# Binding a Greasy Patch Ringed by Polar Loops on a Laminin G Domain

The target is a Laminin G domain protein from Strongyloidea. Everything reported here about structure and binding is computed; no assay stands behind it.

The site poses a mixed chemical problem. Target strands offer a greasy surface built from F60, L64, M74 and V82, with R62 and Q72 among them. Around it lie loops of a different character: N54, G55, I56 and S57 on one, G78, S79, G80 and L81 on another, with K44, Q67, P122, H145 and L146 nearby. A binder has to cover the greasy part while satisfying small, polar and charged neighbours.

Target sequence: MHFSGLSYLEFKNEEHMNQITGDSLNMEINFKLSNSTGDDGLPKTQLLAFSGENGISGDFFRLLITQDREIQVMMNLGSGLVSLTHPSKLITSRWTRVEIVRKRRQVTLSVNDATPITTIAPGDSEQLNVYKGLFIGGMPPDSQHLDGFRGCIESIALGTVLLDHPKQATNAINIQDCDL

Starting binder sequence: SMSEEEYEAEARRILENILKTLGEQGYTVREALKFVMDMLGYEDEVKNMSEEELKDFLLEVIKEDLKRQ

Predicted complex (target, then binder):
Amino acid sequence: MHFSGLSYLEFKNEEHMNQITGDSLNMEINFKLSNSTGDDGLPKTQLLAFSGENGISGDFFRLLITQDREIQVMMNLGSGLVSLTHPSKLITSRWTRVEIVRKRRQVTLSVNDATPITTIAPGDSEQLNVYKGLFIGGMPPDSQHLDGFRGCIESIALGTVLLDHPKQATNAINIQDCDL
Amino acid sequence: SMSEEEYEAEARRILENILKTLGEQGYTVREALKFVMDMLGYEDEVKNMSEEELKDFLLEVIKEDLKRQ
């Protein structure tokens, strides 16, 4: 699935949302980052995944590619913001496997075969309460200011569900085939 | 519904919690503010702002987010 920076998948079905809500999350995403940059030629932070009731103070899950080409996961379980940034640099035009595992407050981030990193979310909240859907690779233009992902996503494993085709999405916007 | 003053007070409480929790994770105030702005995609809009301008900007963003709930 090719993402142009103006592309996204939206999943609203209960079967998909049940895989990320509650006391655990297990996501694996396989993608290839394009060597493209933003319109002004500077690196931009790109959105890989988002689910949240709002993007700041409420519960959310956010997966980003930073300006420095690092994977960053950010969450709020209801008691404050937690972040993990994996030190591995992404290599453009190469496939990357990212795995996020949360069990209650414990969050683990893995990039390829590099050593995983782990943190614990602050406070007493142990559940991710997100119900408005899951966005992959971008969002509608009026919903957030982050750039969309530029590259290819081969698959998203979401708990027991494998997402590898845009027909599985509630909405698929500007998605094309990758010429791999 | 909440008054403007109530939205202001709640937004300030949320901002204080963001700075506290990121501070416990090793962020300075400026780093925490910039981190949240980058997370929200305001990177270009805020790149030349002072720390106080960043606080004011984030405060308004939080207030608008609260009003949409």

The starting binder is a small bundle of helices. Its helix 2 places F35 and M39 over the target's strands, while helices 1 and 4 face the loops. Helix 3 carries Y42, E43 and D44 towards H145, Q67 and K44.

## 1. D65E/Q69E

D65, on binder helix 4, packs against target N54 and I56. Q69, in the tail that follows, makes only slight contact with N54 and S57. The edit lengthens one acid and turns a neutral side chain into another acid.

The edited binder is predicted to bind about as well as the start, which remains the best design so far. E65 keeps I56 but gives up N54, and E69 now sits against the target's E53. Two like charges so close probably offset whatever the longer side chains offer.

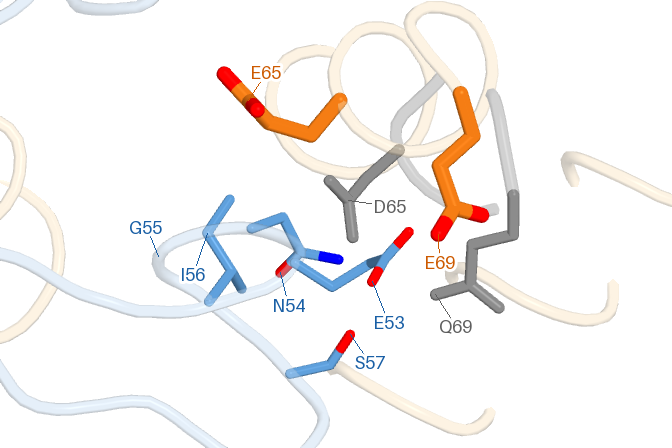
D65E/Q69E near target residues E53, N54, G55, I56 and S57, with the old side chains gray, the new ones orange and the target's residues blue. In every panel, a dashed line is a polar contact in that particular model; the text follows the consensus of the predictions, so the two can differ.

## 2. M39W/G41S

M39, on helix 2, packs on target F60, R62 and M74. G41, in the loop after that helix, lies lightly against H145 and L146. The edit puts a large aromatic ring at 39 and a small polar side chain at 41.

This version is a poorer predicted binder, and the start is still the best design so far. The model gives no reliable placement for the edited complex, so its new contacts cannot be read. Tryptophan is bulkier and stiffer than methionine and may fit the strand surface less well, but the share owed to G41S is unknown.

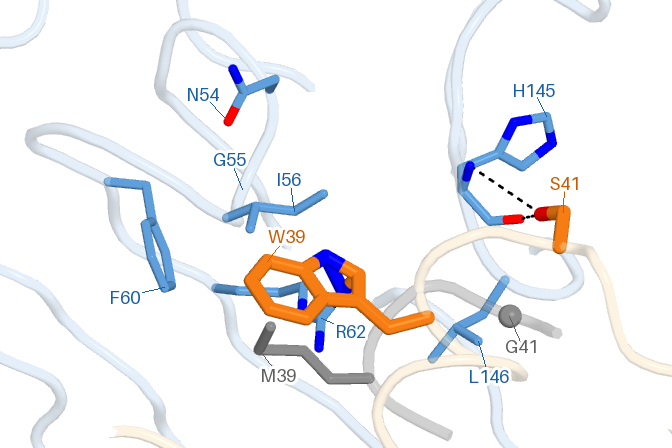
M39W/G41S, with target residues N54, G55, I56, F60, R62, H145 and L146.

## 3. T21S/E43T

T21, on helix 1, grazes target S79, G80 and L81. E43, on helix 3, packs on Q67 and hydrogen-bonds to it. The edit trims the first side chain by a methyl group and replaces the second, an acid, with a small neutral one.

The pair ranks higher in the predictions and becomes the best design so far. S21 now packs on G80, L81 and P122, and its side chain hydrogen-bonds to the backbone of L81. T43 keeps only a light touch on Q67. Elsewhere, I18 reaches I56, and D65 gains G55 and a hydrogen bond to the backbone of S57. A small polar side chain plausibly suits the tight loop around G80, though the two edits are not separated here.

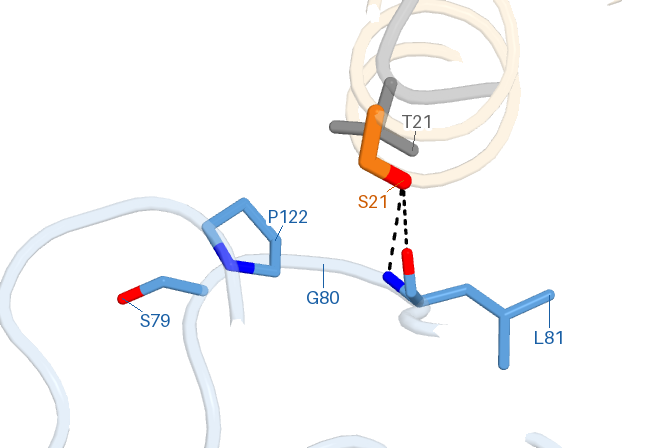
T21S beside target residues S79, G80, L81 and P122.

## 4. L40A/D65L

L40, on helix 2, packs on target I56. D65 now packs on N54, G55, I56 and S57, and hydrogen-bonds to the backbone of G55, I56 and S57 as well as to the S57 side chain. The edit shrinks the first residue and makes the second greasy.

A large predicted loss follows, and the T21S/E43T design is kept. No dependable pose is available for the new side chains. Leucine cannot form the hydrogen bonds that D65 makes, which probably matters, but the loss of bulk at position 40 may contribute too.

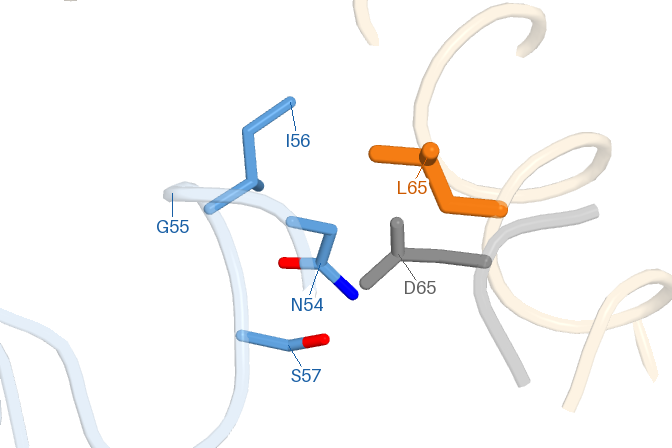
D65L at the target loop formed by N54, G55, I56 and S57.

## 5. S21Q/G41W

S21 packs on target G80, L81 and P122 and hydrogen-bonds to the backbone of L81. G41 makes slight contact with H145 and L146. The edit lengthens the polar side chain at 21 and places the largest aromatic residue where there was no side chain at all.

Together these changes are predicted to diminish binding severely, so the best design so far does not change. The complex is not modelled with confidence, and its contacts stay unknown. Both edits add considerable bulk at close-packed points, so crowding is a reasonable suspicion, with no way to divide it between them.

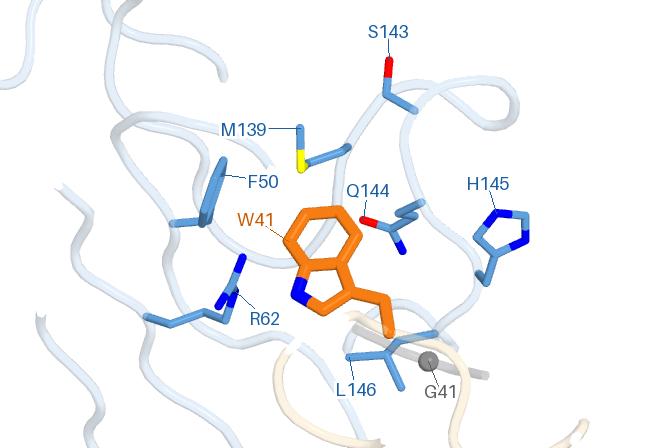
G41W, with target residues F50, R62, M139, S143, Q144, H145 and L146.

## 6. M39I/Y42V

M39 packs on target F60, R62 and M74. Y42, on helix 3, packs on H145 and hydrogen-bonds to it. The edit exchanges methionine for a shorter, branched side chain, and tyrosine for a small greasy one.

The design with both edits ranks far lower by prediction, and the best design so far stands. Its pose is too uncertain to show what replaces the old contacts. Valine has neither the ring nor the hydroxyl that Y42 brings to H145, and isoleucine has less reach than methionine; either could be responsible.

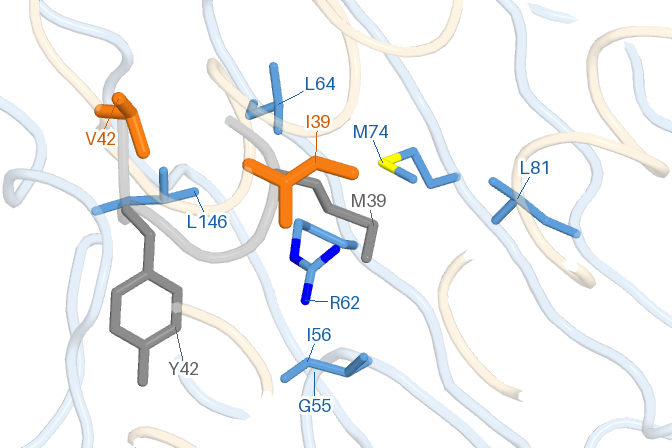
M39I/Y42V, with target residues G55, I56, R62, L64, M74, L81 and L146.

## 7. I62F

I62, on helix 4, makes only a light contact with target I56. The edit replaces it with phenylalanine, which is larger, flat and aromatic.

For so slight a contact, the predicted loss is large, and the best design so far is retained. The new ring has no trustworthy placement. The contacts do not explain the size of the drop; perhaps the bulkier side chain does not fit between helix 4 and its surroundings.

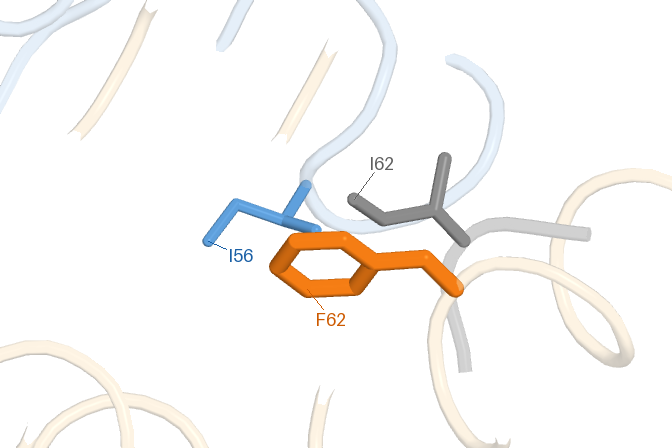
I62F beside target residue I56.

## 8. I14V

I14, on helix 1, lies lightly against target S57. The edit removes one carbon and keeps the side chain branched and greasy.

Binding is predicted to be essentially unchanged, and the best design so far is not replaced. V14 packs on S57 somewhat more fully than I14 does. The two side chains are close in size and character, which probably accounts for the similar result.

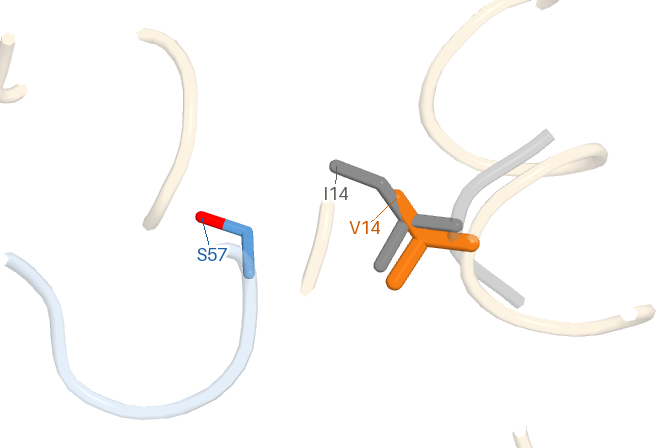
I14V beside target residue S57.

## 9. M39V/G41L

M39 again packs on target F60, R62 and M74, and G41 again rests lightly near H145 and L146. The edit shortens the first side chain to valine and gives the glycine position a greasy branch.

The outcome is a much poorer predicted binder, and the best design so far carries on unchanged. The new contacts cannot be assigned with confidence. Valine is too short to cover what methionine covers, a likely handicap, but G41L may add to the loss.

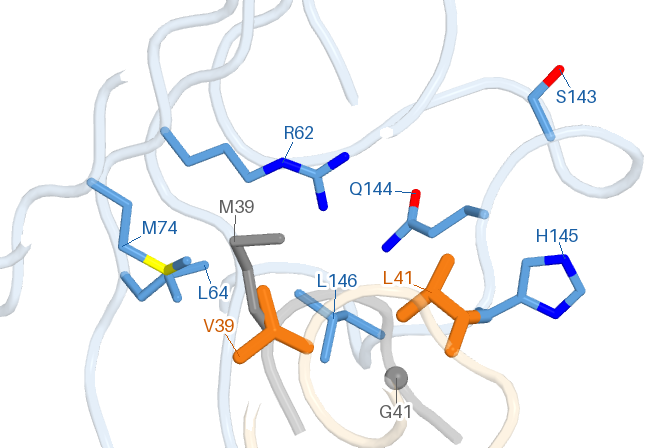
M39V/G41L, with target residues R62, L64, M74, S143, Q144, H145 and L146.

## 10. N17Q

N17, on helix 1, just touches target G80. The edit keeps the same amide group and extends the side chain by one carbon.

This single edit is predicted to boost binding, and the design carrying it becomes the best design so far. Q17 packs on both S79 and G80. The extra length probably lets a polar side chain settle against this small, polar loop.

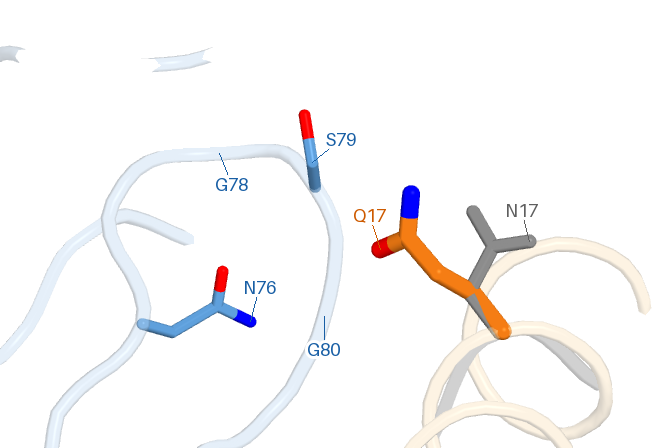
N17Q near target residues N76, G78, S79 and G80.

## 11. L66E

L66, on helix 4, packs on target S57. The edit replaces a greasy side chain with a charged one of similar length.

The binder is predicted to bind far worse, and the N17Q design remains the best so far. E66 gains a hydrogen bond to N54, and E45 gains one to H145. Against that, Q17 loses its packing on S79 and G80, and S21 loses G80. Placing a charge where a greasy residue sat is probably costly, and the new hydrogen bonds do not make up for it.

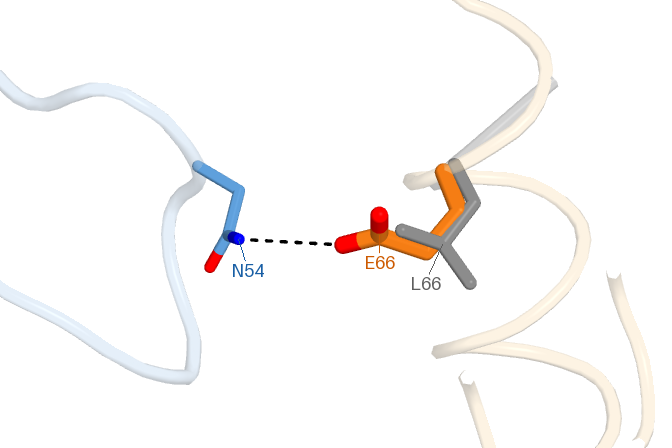
L66E near target residue N54, with the old binder laid onto the new pose.

## 12. F35L

F35, on helix 2, packs on target Q72, M74, L81 and S83. The edit keeps the position greasy but swaps an aromatic ring for a smaller, flexible side chain.

A large predicted gain results, and this becomes the best design so far. L35 itself touches less, keeping only M74. Its neighbours touch more: I18 packs on L81, Y27 on S83, and M39 on L64. The smaller side chain may let the surrounding residues settle closer to the target.

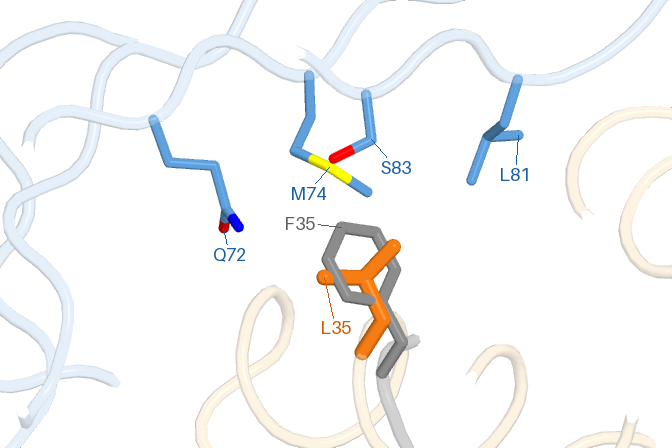
F35L over target residues Q72, M74, L81 and S83.

## 13. Q17N/D38N

Q17 packs on target S79 and G80. D38, on helix 2, makes faint contact with T45, Q67 and L146. The edit shortens the first side chain and removes the second one's charge.

With both changes the design ranks lower in the predictions, so the F35L design is kept. N17 only skims S79 and G80, N38 no longer reaches Q67, and Y27 loses its packing on S83. The shorter reach at 17 is a likely factor, in line with round 10, but D38N is not tested alone.

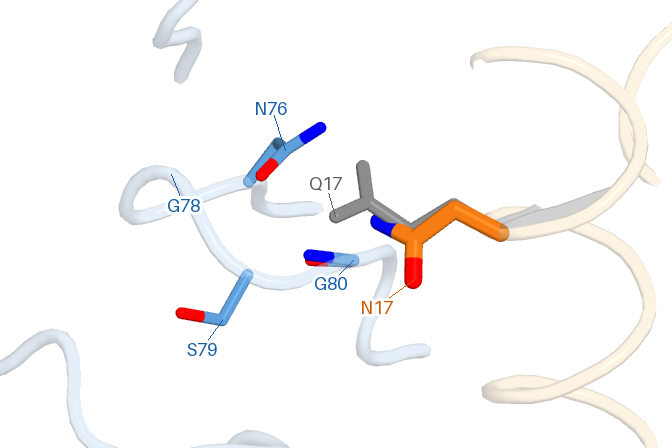
Q17N near target residues N76, G78, S79 and G80.

## 14. G41F

G41 touches target H145 and L146 only lightly. The edit adds a large aromatic side chain and nothing else.

The result is a predicted loss, and the best design so far is unchanged. F41 does pack widely, on T45, Q46, L47, H145, L146 and D147. Yet Y42 loses its hydrogen bond to H145, D44 its salt bridge with K44, and Y27 its packing on S83. The bulky ring seems to buy its own contacts at the expense of better ones nearby.

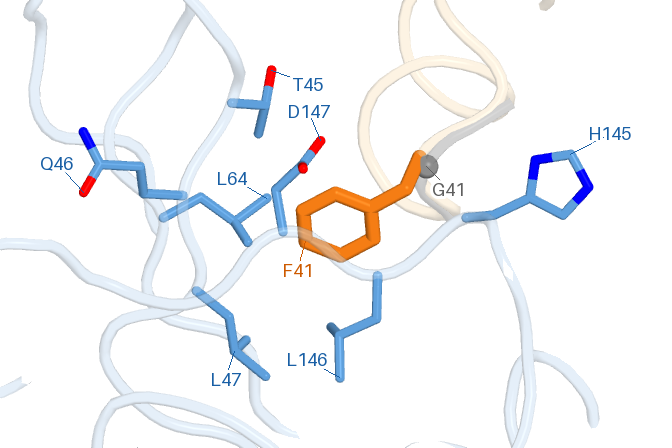
G41F among target residues T45, Q46, L47, L64, H145, L146 and D147.

## 15. S21T

S21 packs on target G80 and P122, and its side chain hydrogen-bonds to the backbone of L81. The edit restores the methyl group that round 3 removed, leaving the hydroxyl in place.

Predicted binding holds level, and the best design so far stays as it is. T21 makes the same contacts as S21, including the hydrogen bond. The shared hydroxyl probably matters more than the extra methyl. This also leaves open how much T21S contributed in round 3, since the rest of the binder has changed since then.

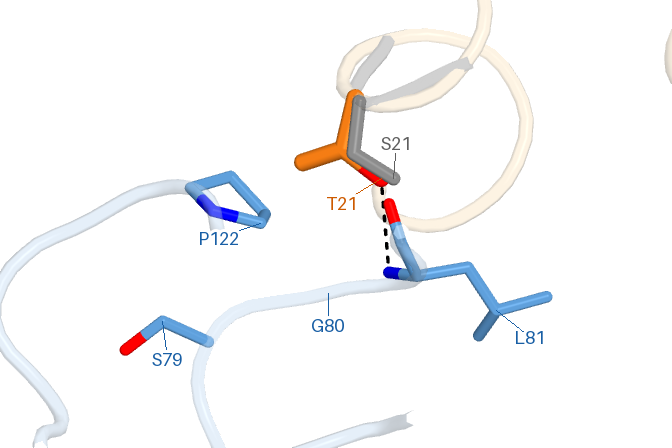
S21T beside target residues S79, G80, L81 and P122.

## 16. Q17F/S21L

Q17 packs on target S79 and G80; S21 packs on G80 and P122 and hydrogen-bonds to the backbone of L81. The edit makes both positions large and greasy.

The double edit is predicted to weaken binding greatly, and the F35L design keeps its place. The altered complex has no reliable pose. Leucine cannot replace the serine's hydrogen bond, and two greasy side chains probably suit this polar loop poorly, though their effects are not separated.

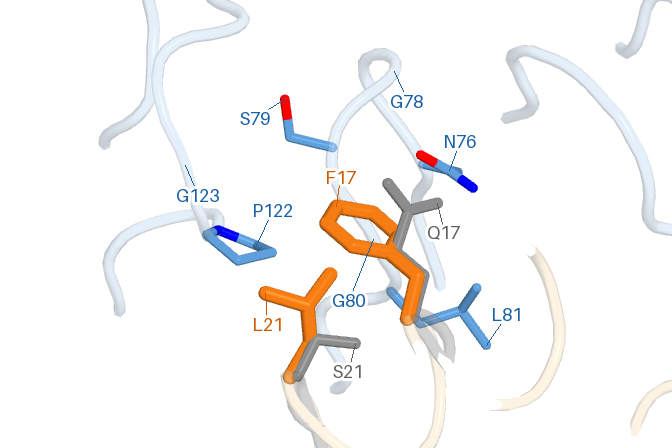
Q17F/S21L, laid onto the earlier design's pose, with target residues N76, G78, S79, G80, L81, P122 and G123.

## The resulting design

The overall best is the design from round 12, which carries N17Q, T21S, F35L and E43T. It is predicted to bind far better than the start, and its modelled interface is confident.

Final binder sequence: SMSEEEYEAEARRILEQILKSLGEQGYTVREALKLVMDMLGYTDEVKNMSEEELKDFLLEVIKEDLKRQ

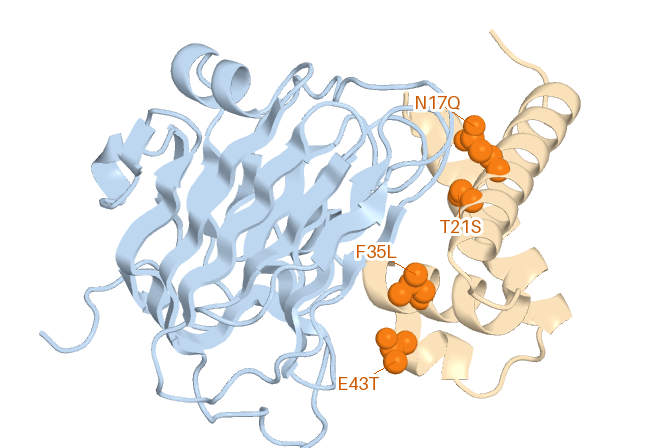
The whole final complex, with the target pale blue, the binder pale orange and the side chains that differ from the start shown as orange spheres.

## What this target wants from a binder

The predictions favor a greasy centre on helix 2 that is fitted rather than simply large. At position 35, leucine is clearly preferred to phenylalanine. At 39, methionine covers F60, R62, L64 and M74, and tryptophan, isoleucine and valine all appear in poorer designs, though always alongside a second edit. L40 packs on I56, but its own value is likewise untested in isolation.

Helix 1 meets the loop around S79, G80 and L81, where polar side chains of the right size do best. Glutamine at 17 outperforms asparagine. At 21, serine and threonine serve equally well, both hydrogen-bonding to the backbone of L81; glutamine and leucine there occur only in losing pairs. Position 14 accepts isoleucine or valine.

On helix 4, D65 hydrogen-bonds with the loop at G55, I56 and S57. Leucine there coincides with a large loss, while glutamate, tested in the starting design, is tolerated. L66 should stay greasy rather than charged, and I62 should not become phenylalanine. An acid at 69 gains nothing and lies close to the target's E53.

On helix 3, Y42 suits H145 and D44 pairs with K44. Threonine at 43 belongs to a winning pair, so its own contribution is uncertain. Next to them, position 41 is best left as glycine: phenylalanine alone lowers the prediction, and serine, tryptophan and leucine all appear in poorer pairs. The broader lesson is to judge an edit by what the whole interface keeps, not by how much the new side chain touches.